Side-chain swaps in an antibody against CobU

The target is the cobalamin biosynthesis protein CobU from Eubacteriales, possibly a single domain of it, and the binder is an antibody Fv. All structures and binding outcomes here are computed predictions, and none comes from an assay.

Target: MELIIGGAYQGKLRYVRKKFNLNDEEILFCNEQNPEGKRAVCGFHLLVRQWLVDGLIPLEETRKISAEIIICDEIGNGIVPMDSFERQWREECGRCCTALAKKADTVTRIFCSLPTKIKG

Starting design: VH: QVQLVESGGGLVKPGGSLRLSCAASGFTLSRYNMTWIRQAPGQGLEWVSYINNTGSDIYYADSVKGRFTISRDNAKNSLFLQMNSLRVEDTAVYYCARDDDSPAFEVWGQGTTVTVSS VL: DIQMTQSPSSLSASVGDRVTITCRASQSISYYLNWYQQKPGKAPKLLIYAASSLESGVPSRFSGSGSGTDFTLTISSLQPEDFATYYCQQFPYPESITFGQGTRLEIK

The predicted pose of the binder on its target:
Amino acid sequence: MELIIGGAYQGKLRYVRKKFNLNDEEILFCNEQNPEGKRAVCGFHLLVRQWLVDGLIPLEETRKISAEIIICDEIGNGIVPMDSFERQWREECGRCCTALAKKADTVTRIFCSLPTKIKG
Amino acid sequence: QVQLVESGGGLVKPGGSLRLSCAASGFTLSRYNMTWIRQAPGQGLEWVSYINNTGSDIYYADSVKGRFTISRDNAKNSLFLQMNSLRVEDTAVYYCARDDDSPAFEVWGQGTTVTVSS
Amino acid sequence: DIQMTQSPSSLSASVGDRVTITCRASQSISYYLNWYQQKPGKAPKLLIYAASSLESGVPSRFSGSGSGTDFTLTISSLQPEDFATYYCQQFPYPESITFGQGTRLEIK
């Protein structure tokens, strides 16, 4: 499993498409919620958000994902939100991404469309 | 084939309104970030407005803020720009453009012309 | 707002020439710089993204370099189809997107 991280608008999806030669039907896009049968998950942080809204346990749902490639925004940077749900979402994303990073064969951070390998 | 087609341009008096449309074909619009860019006669490119693929981030150039509204309709695979309180300086060719995760506009429409004149 | 200044505003060159166009940002934009080509009556076409990455289908005679405030577009051997207007465009974050004023490349 390949984990791709970075801030919003850093070019993570463009990188993944080209590196792994993916077509749009192989990708779960950020506005989609069912990862079954997808080679890549875009917007993993938004799946975590939806799981919290649905009352699910994000770490347990994370274990069910079988995609080869997972793309996640790093949402823990910047000002800590005042809203309790936004804080919970931020914490759960960090916890889930840490679990993914431990399992991943590679972890790559994208900054300004430039990949930097962190693991593997 | 991936394509964007703008429409809804025309001649309008100052203070008037127009609604521009951008129809996407060959791809699912809701999977991409979308932008309006304009070009006044004989001038350079000017960014107008941006909407991300989830609709959670919407931004406007200062020159149009409060007057223009960007929106999308997933059922119609279409992007829109509602332009109110039009001014002569809004006269331009208006392009829609897409990007995936970096504001590098890889696909553009052909443009639609808006003329604001008395 | 970040100002993008292109140099020169126009130039004349011959087929086979090496052409260099520069773009300067009023403050650091790291690698958030794209280049576009526009021919009369046509929409712009993306050439280079992230300062130096060549867009798919763009000829290898086009290259981009730079970071921070100073960026360069180079055409290594000018072809007849390269006579156009070139724009740089910055995007550090979606709060503000700015284009340079353009560089018009004409046949000598």
């Amino acid at each position: 499993m390949e984990l791709i991280i970075g801030g919003a608008y850093q070019g993570k999806l463009r990188y993944v498409r080209k590196k792994f030669n993916l077509n749009d039907e192989e990708i779960l896009f950020c506005n989609e919620q069912n990862p079954e049968g997808k080679r890549a998950v875009c917007g993993f942080h938004l799946l975590v958000r939806q799981w919290l809204v649905d009352g699910l346990i994000p770490l347990e749902e994370t274990r069910k994902i079988s995609a080869e490639i997972i793309i996640c925004d790093e949402i823990g940077n910047g000002i800590v939100p005042m809203d309790s749900f936004e804080r919970q979402w931020r914490e759960e994303c960090g916890r889930c991404c840490t679990a993914l990073a431990k399992k991943a064969d590679t972890v790559t951070r994208i900054f300004c469309s430039l990949p930097t390998k962190i693991k593997g | 084939q991936v394509q964007l087609v703008e429409s809804g341009g025309g001649l309008v008096k100052p203070g008037g309104s127009l609604r521009l449309s951008c129809a996407a074909s060959g791809f699912t619009l809701s999977r991409y970030n979308m932008t309006w860019i304009r070009q006044a006669p004989g001038q350079g490119l000017e960014w107008v407005s941006y909407i991300n693929n989830t609709g959670s981030d919407i931004y406007y150039a200062d020159s149009v803020k409060g007057r223009f509204t960007i929106s999308r309709d997933n059922a119609k695979n279409s992007l829109f720009l509602q332009m109110n309180s039009l001014r002569v300086e809004d006269t331009a060719v208006y392009y829609c453009a897409r990007d995936d995760d970096s504001p590098a506009f890889e696909v553009w429409g052909q443009g639609t012309t808006v003329t604001v004149s008395s | 707002d970040i100002q993008m200044t292109q140099s020169p505003s126009s130039l004349s060159a011959s087929v086979g020439d090496r052409v260099t166009i520069t773009c300067r940002a009023s403050q650091s934009i790291s690698y958030y710089l794209n280049w576009y080509q526009q021919k009369p009556g046509k929409a712009p076409k993306l050439l280079i993204y992230a300062a130096s990455s060549l867009e798919s289908g763009v000829p290898s005679r086009f290259s981009g370099s730079g970071s921070g405030t100073d960026f360069t577009l180079t055409i290594s051997s000018l072809q007849p189809e390269d006579f156009a207007t070139y724009y740089c465009q910055q995007f550090p974050y979606p709060e503000s997107i700015t284009f340079g004023q353009g560089t018009r490349l004409e046949i000598k």

Numbering runs sequentially along each chain. Binder residues carry a VH or VL label, and unlabelled residues belong to the target.

In the starting model, CDR-H3 lies against the target's G11 loop and the helix that follows. VH D100, VH E106 and VL E55 form salt bridges with R14, while VH D101 hydrogen-bonds to the backbone of G11, K12 and L13. In CDR-H1, VH R31 pairs with E25 and E32, and VH Y32 bonds to R17 and D24. The target's Y9 sits among VH Y50, VH N52, VH D57 and VL P94, and CDR-L1 rests on Q10, C112 and L114. Each step alters the best design so far and is judged against it.

Step 1. Problem: True or false: VH Y50L would boost predicted affinity for the target. Solution: False; predicted affinity goes down. VH Y50, in CDR-H2, packs against the target's Y9, and the leucine variant has no reliable modelled pose. A shorter, branched side chain may be a poor substitute for a flat ring beside that tyrosine. The swap is dropped.

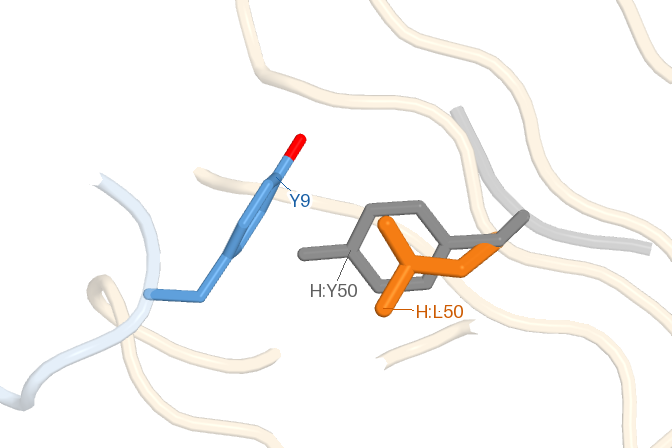
VH Y50L beside target Y9, with the old side chain gray, the new one orange and target residues blue. These views use one predicted model apiece and draw its polar contacts as dashes; the text counts only contacts that most of the models share.

Step 2. Problem: With VH T28K, would the binder hold the target more firmly? Solution: Yes, more firmly, the prediction says. The CDR-H1 threonine makes no lasting contact, whereas lysine just reaches E32. Attraction between opposite charges may help, but so faint a contact explains little, and VH D101 loses a hydrogen bond to the G11 backbone. VH T28K is carried forward.

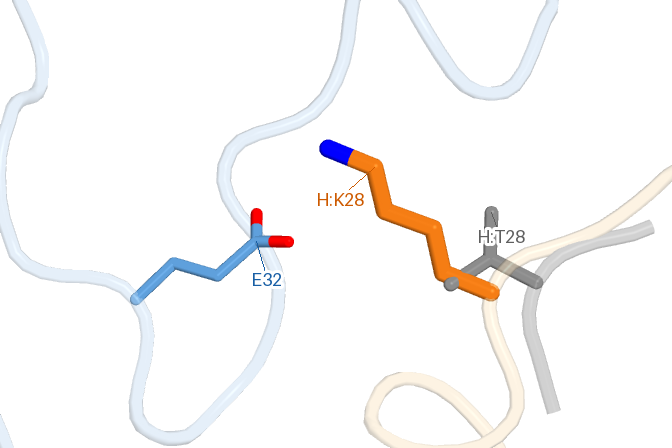
VH T28K with target E32.

Step 3. Problem: Does predicted binding survive VL A50S intact? Solution: Yes, intact and about level. The CDR-L2 alanine only brushes C112 and S113. Serine adds a hydrogen bond to S113, and VH Y32 settles against D24. The new bond may merely replace one with water, which would explain the lack of gain. Alanine stays.

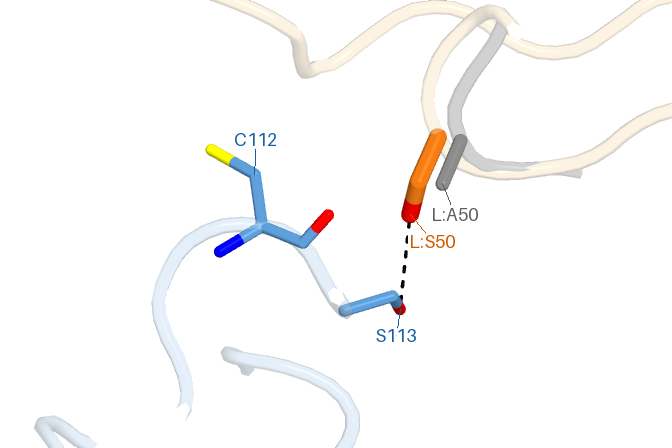
VL A50S with target C112 and S113.

Step 4. Problem: What's the verdict on VH R31K? Solution: Unfavourable, with far weaker predicted binding. Arginine here forms salt bridges with E25 and E32 and lies on F29, despite the like charge of K38 nearby. The lysine variant cannot be placed with confidence. Charge alone seems insufficient: arginine's broad, flat tip can probably span two carboxylates in a way lysine's cannot. Arginine stays.

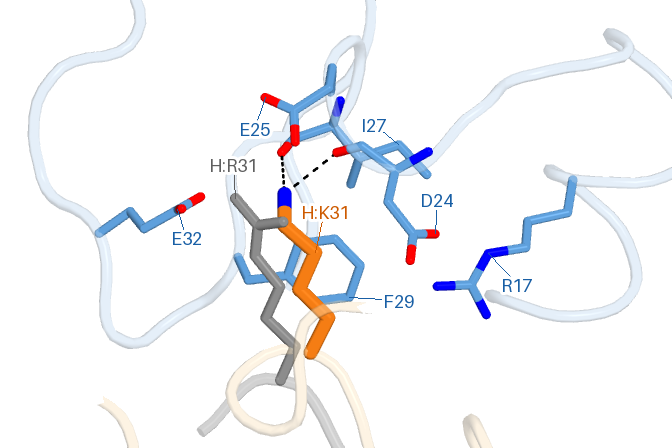
VH R31K among target R17, D24, E25, F29 and E32.

Step 5. Problem: What happens to affinity when VH A104L is introduced? Solution: Predicted affinity holds steady. This CDR-H3 alanine bonds to R14 through its backbone, while leucine packs against R14 instead. VH D101 recovers its bond to the G11 backbone, but VH D100 loses its salt bridge with R14. The gains and losses may cancel, and the swap is not kept.

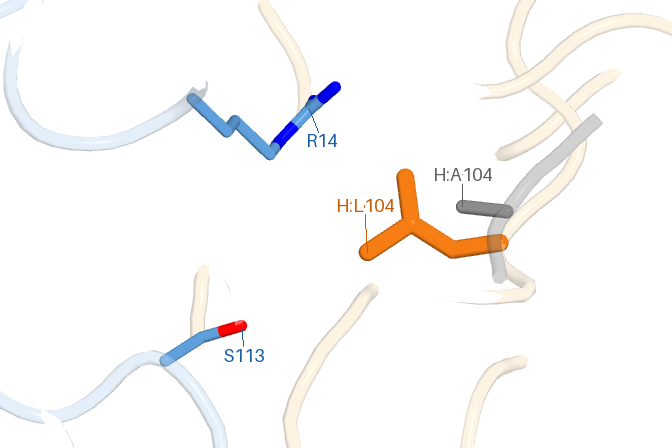
VH A104L with target R14 and S113.

Step 6. Problem: Could VH S102W/VL E55W give the binder a tighter hold? Solution: No, a much looser hold is predicted, with no dependable pose. VH S102 in CDR-H3 grazes Y9, G11, R14 and S113, so tryptophan may crowd that space. Replacing VL E55 in CDR-L2 also removes a charged partner of R14. Either change could be responsible, and both are dropped.

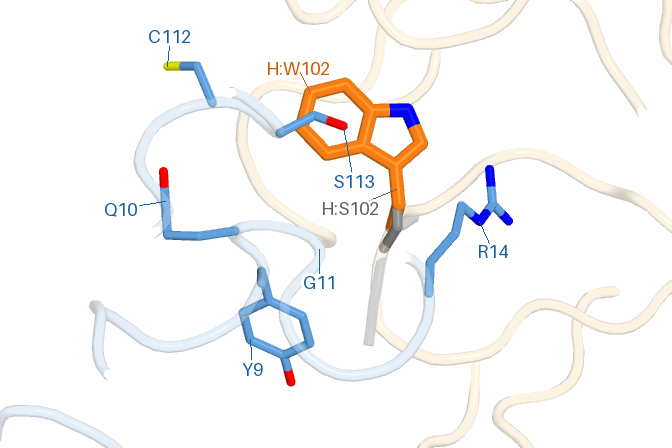
VH S102W amid target Y9, G11, R14 and S113.

Step 7. Problem: True or false: VH D100T/VL A50K would raise affinity. Solution: False; predicted affinity drops steeply, and the pose is uncertain. VH D100 forms salt bridges with both R14 and R17, which neutral threonine cannot do. Lysine meanwhile puts a long, charged side chain where alanine skims C112 and S113. The two effects cannot be separated, and neither swap is kept.

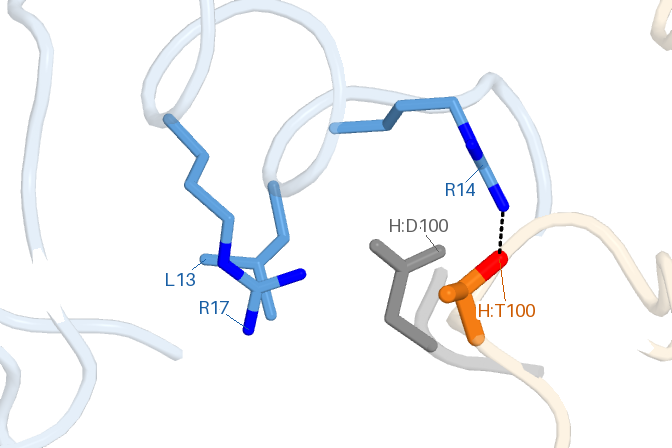
VH D100T with target L13, R14 and R17.

Step 8. Problem: Would the binder grip more firmly with VH D101K? Solution: No, far less firmly in the prediction. The aspartate packs on G11 and L13 and bonds to the backbone of K12 and L13. Exposed backbone NH groups at the start of a helix generally welcome a carboxylate, and lysine cannot accept their hydrogen bonds. That probably explains why no trustworthy pose emerges. Aspartate stays.

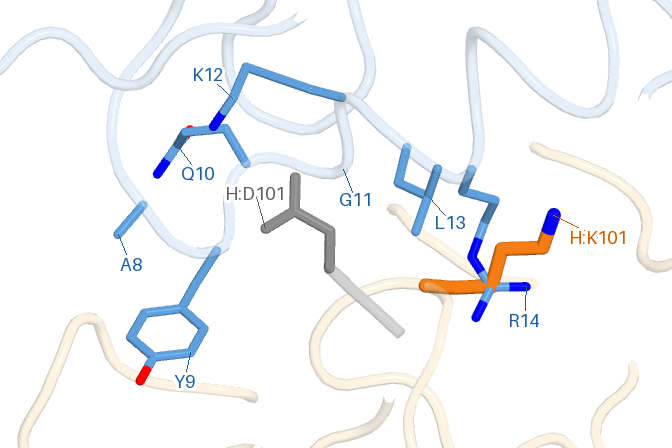
VH D101K laid onto the earlier design's pose, with target G11, K12, L13 and R14.

Step 9. Problem: Does binding come through VH D101V/S102L intact? Solution: No, it is predicted to weaken greatly, and the pose is unresolved. Valine avoids lysine's positive charge but likewise offers no side-chain acceptor to the K12 and L13 backbone. Leucine adds bulk where serine lightly meets Y9, G11, R14 and S113. The result fits a need for aspartate, though leucine may share the blame. Both are discarded.

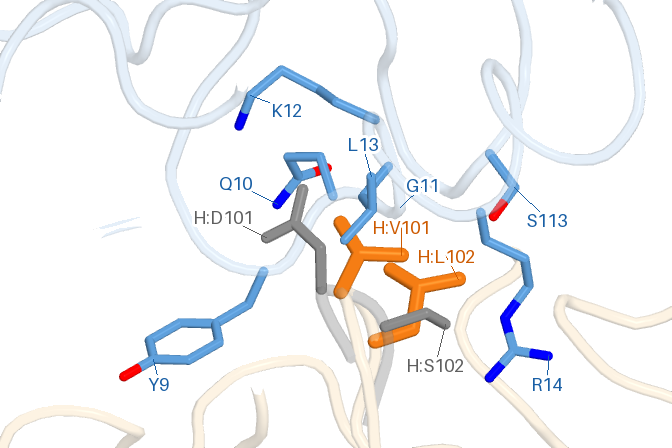
VH D101V/S102L laid onto the earlier design's pose, with target Y9, G11, K12, L13, R14 and S113.

Step 10. Problem: What's the verdict on VH A104V/VL Y32F? Solution: Favourable: predicted binding improves. Valine gives up alanine's backbone bond and only grazes R14. In CDR-L1, phenylalanine loses tyrosine's hydrogen bond to Q10 but still packs on Q10 and C112, suggesting that the ring is what counts. Framework residue VL Y49 gains contact with K18, and VH Y32 with D24, while VH D100 loses its R14 salt bridge and VH D101 its backbone bond to G11. These trades do not clearly explain the gain or credit either swap. Both are carried forward.

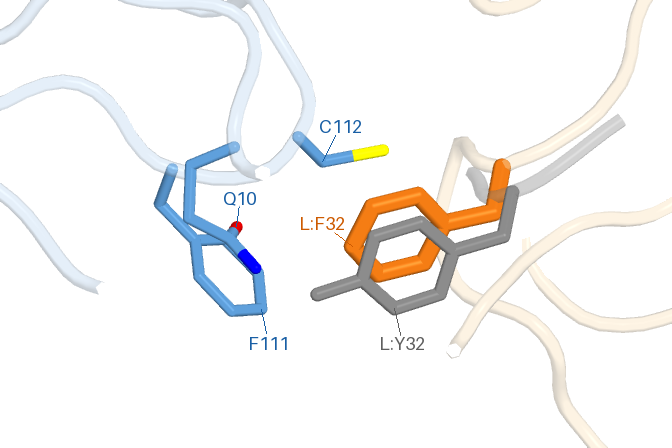
VL Y32F with target Q10, F111 and C112.

Step 11. Problem: What happens to affinity with VH R31H/Y50R? Solution: Predicted affinity falls. Histidine keeps the contact with F29, but a hydrogen bond to E32 replaces the salt bridges with E25 and E32. VH R50 still packs against Y9, as tyrosine does, and VH Y32 shifts its packing from D24 to R17. The lost salt bridges are a plausible cause, though neither swap is isolated. Neither is kept.

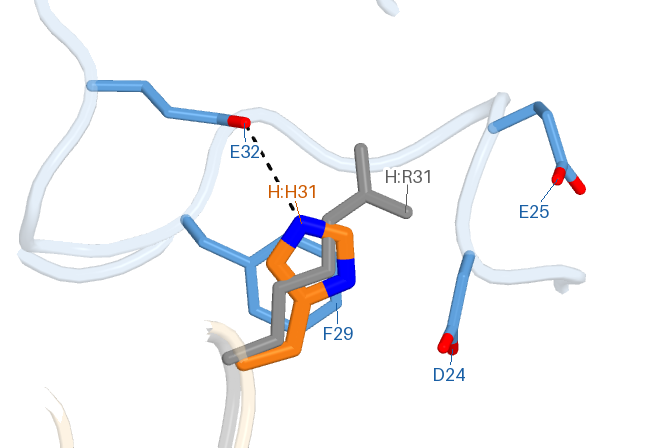
VH R31H with target D24, E25, F29 and E32.

Step 12. Problem: Could VH T54I/D99S tighten the hold? Solution: No, the predicted hold stays similar. Isoleucine in CDR-H2 rests on N31 just as threonine does, and neither aspartate nor serine at VH position 99 touches the target consistently. VH N53 gains a hydrogen bond to N31 and VH D100 regains its R14 salt bridge, without net benefit. The pair is tolerated but not adopted.

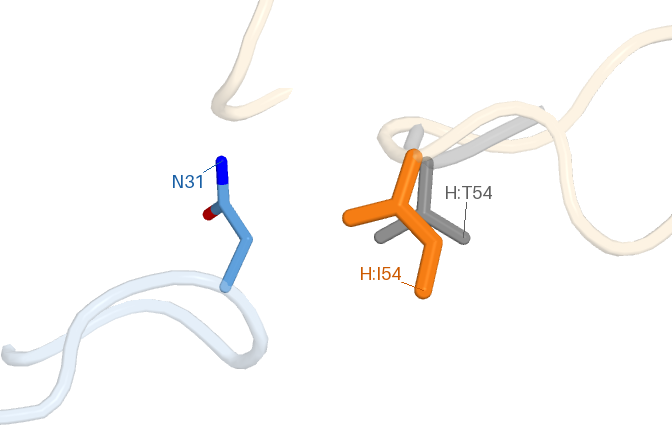
VH T54I with target N31.

Step 13. Problem: True or false: VH D57T would increase affinity. Solution: False; computed affinity goes down. The CDR-H2 aspartate hydrogen-bonds to Y9, whereas threonine hardly reaches it. A carboxylate is a good acceptor for a tyrosine hydroxyl, and losing that pairing is the likely cost. Aspartate stays.

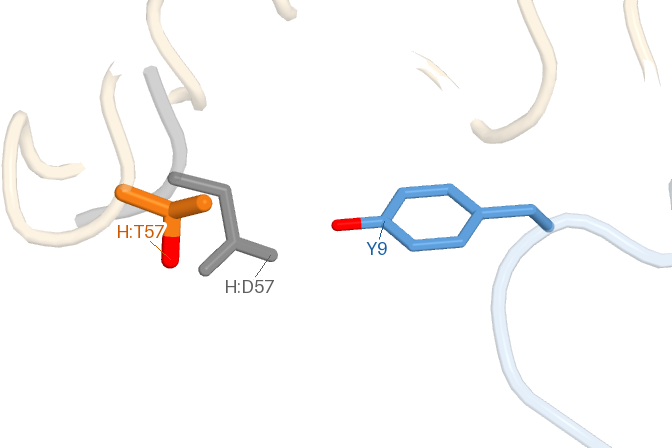
VH D57T with target Y9.

Step 14. Problem: Given VH R31H/N33F, would the binder hold on more firmly? Solution: No, less firmly, as modelled. Histidine again keeps F29 and a hydrogen bond to E32 but forfeits the salt bridges. Phenylalanine packs against Y9, which the CDR-H1 asparagine only skims, and VH Y32 gains packing on R17. Both histidine variants lose ground, casting suspicion on that shared swap, while phenylalanine's own effect remains unknown. Both swaps are dropped.

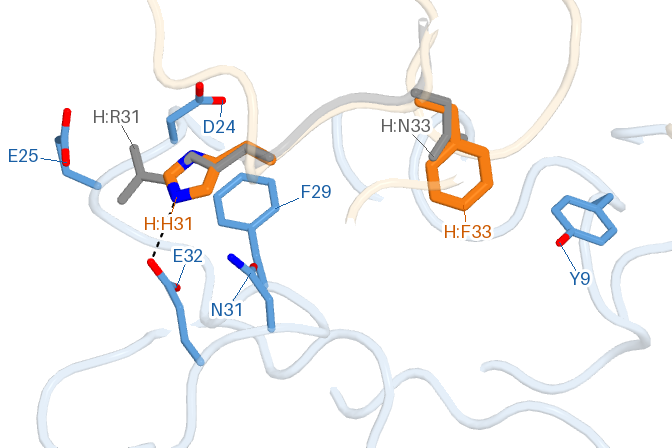
VH R31H/N33F with target Y9, E25, F29, N31 and E32.

Step 15. Problem: Does binding survive VH F27M intact? Solution: No, predicted binding weakens. Neither side chain has a stable contact with the target, yet VH Y32 loses its packing against D24. The effect is presumably indirect: phenylalanine here often supports the fold of CDR-H1, and flexible methionine may do that less well. Phenylalanine stays.

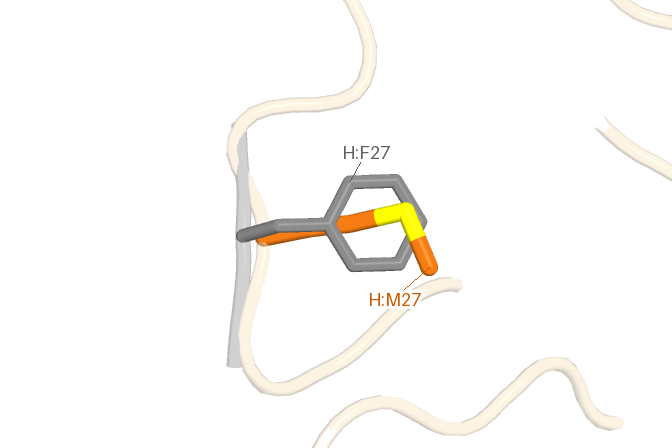
VH F27M, with no target residue close enough to be drawn.

Step 16. Problem: What's the verdict on VH R31K/E106Y? Solution: Unfavourable, with weaker predicted binding. This time lysine has a pose, touching R17, D24 and F29, but it bridges neither E25 nor E32. Tyrosine in CDR-H3 packs on R14 in place of glutamate's salt bridge. VH D100 regains its bridge to R14, but VH R98 comes near that like charge, and hydrogen bonds from VH S30 to N31 and VH Y32 to R17 disappear. Lysine also fares badly alone, so the tyrosine's share is unclear. Neither is kept.

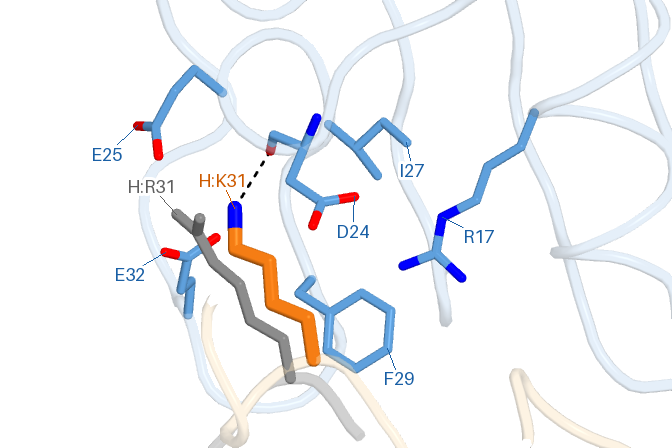
VH R31K with target R17, D24, E25, F29 and E32.

Step 17. Problem: What happens to affinity when VH Y32R/VL Y31K is introduced? Solution: Predicted affinity rises. Arginine replaces tyrosine's hydrogen bonds to R17 and D24 with a salt bridge to D24, although it and VH R98 now lie near positively charged R17. VL K31 keeps tyrosine's contact with L114 but not with C112, and VH D100 gains packing on L13 and R17. The new salt bridge may outweigh the repulsion, but neither swap is tested alone. Both are kept.

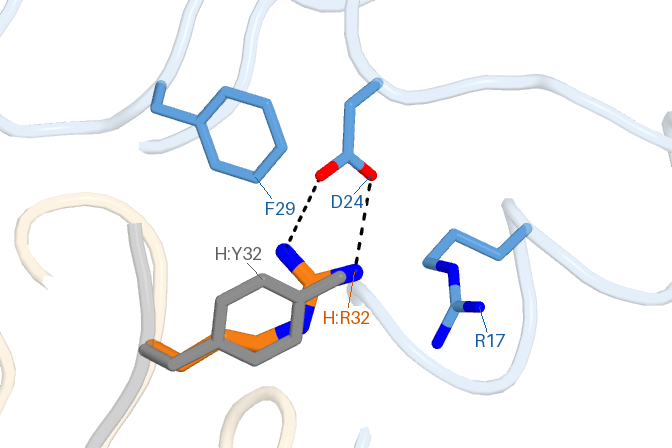
VH Y32R with target R17, D24 and F29.

The best design overall carries VH T28K/Y32R/A104V and VL Y31K/Y32F. It is predicted to bind far better than the starting design, with moderate confidence in the modelled interface.

Final design: VH: QVQLVESGGGLVKPGGSLRLSCAASGFKLSRRNMTWIRQAPGQGLEWVSYINNTGSDIYYADSVKGRFTISRDNAKNSLFLQMNSLRVEDTAVYYCARDDDSPVFEVWGQGTTVTVSS VL: DIQMTQSPSSLSASVGDRVTITCRASQSISKFLNWYQQKPGKAPKLLIYAASSLESGVPSRFSGSGSGTDFTLTISSLQPEDFATYYCQQFPYPESITFGQGTRLEIK

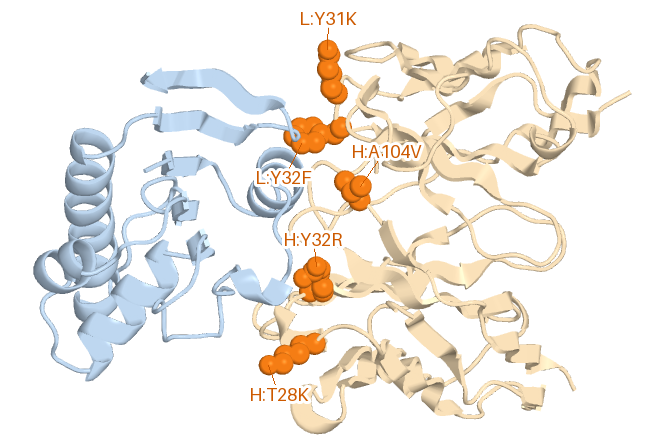
The whole final complex, with the target pale blue, the binder pale orange and side chains that differ from the start as orange spheres.

The predictions favour matching two oppositely charged patches on this target. Its basic helix takes acidic partners: in the final model, VH D100 and VH E106 pair with R14 and R17, and VL E55 with R14 and K18, though each is replaced only alongside another swap. VH D101 supplies a short, acidic side chain for the backbone of K12, L13 and R14. The acidic patch favours arginine at VH 31 for E25 and E32, lysine at VH 28 and, on joint evidence, arginine at VH 32 for D24.

Around the target's Y9, the predictions favour the ring of VH Y50 and the carboxylate of VH D57. Against Q10, F111 and C112, a ring at VL 32 appears to serve without a hydroxyl, and VH 104 accommodates a modest hydrophobic side chain beside R14.

They disfavour lysine or histidine at VH 31, removal of the acids facing the helix, and methionine in place of VH F27. Bulk at VH 102 is also suspect, though it is tried only in pairs. An added contact does not by itself promise better predicted binding.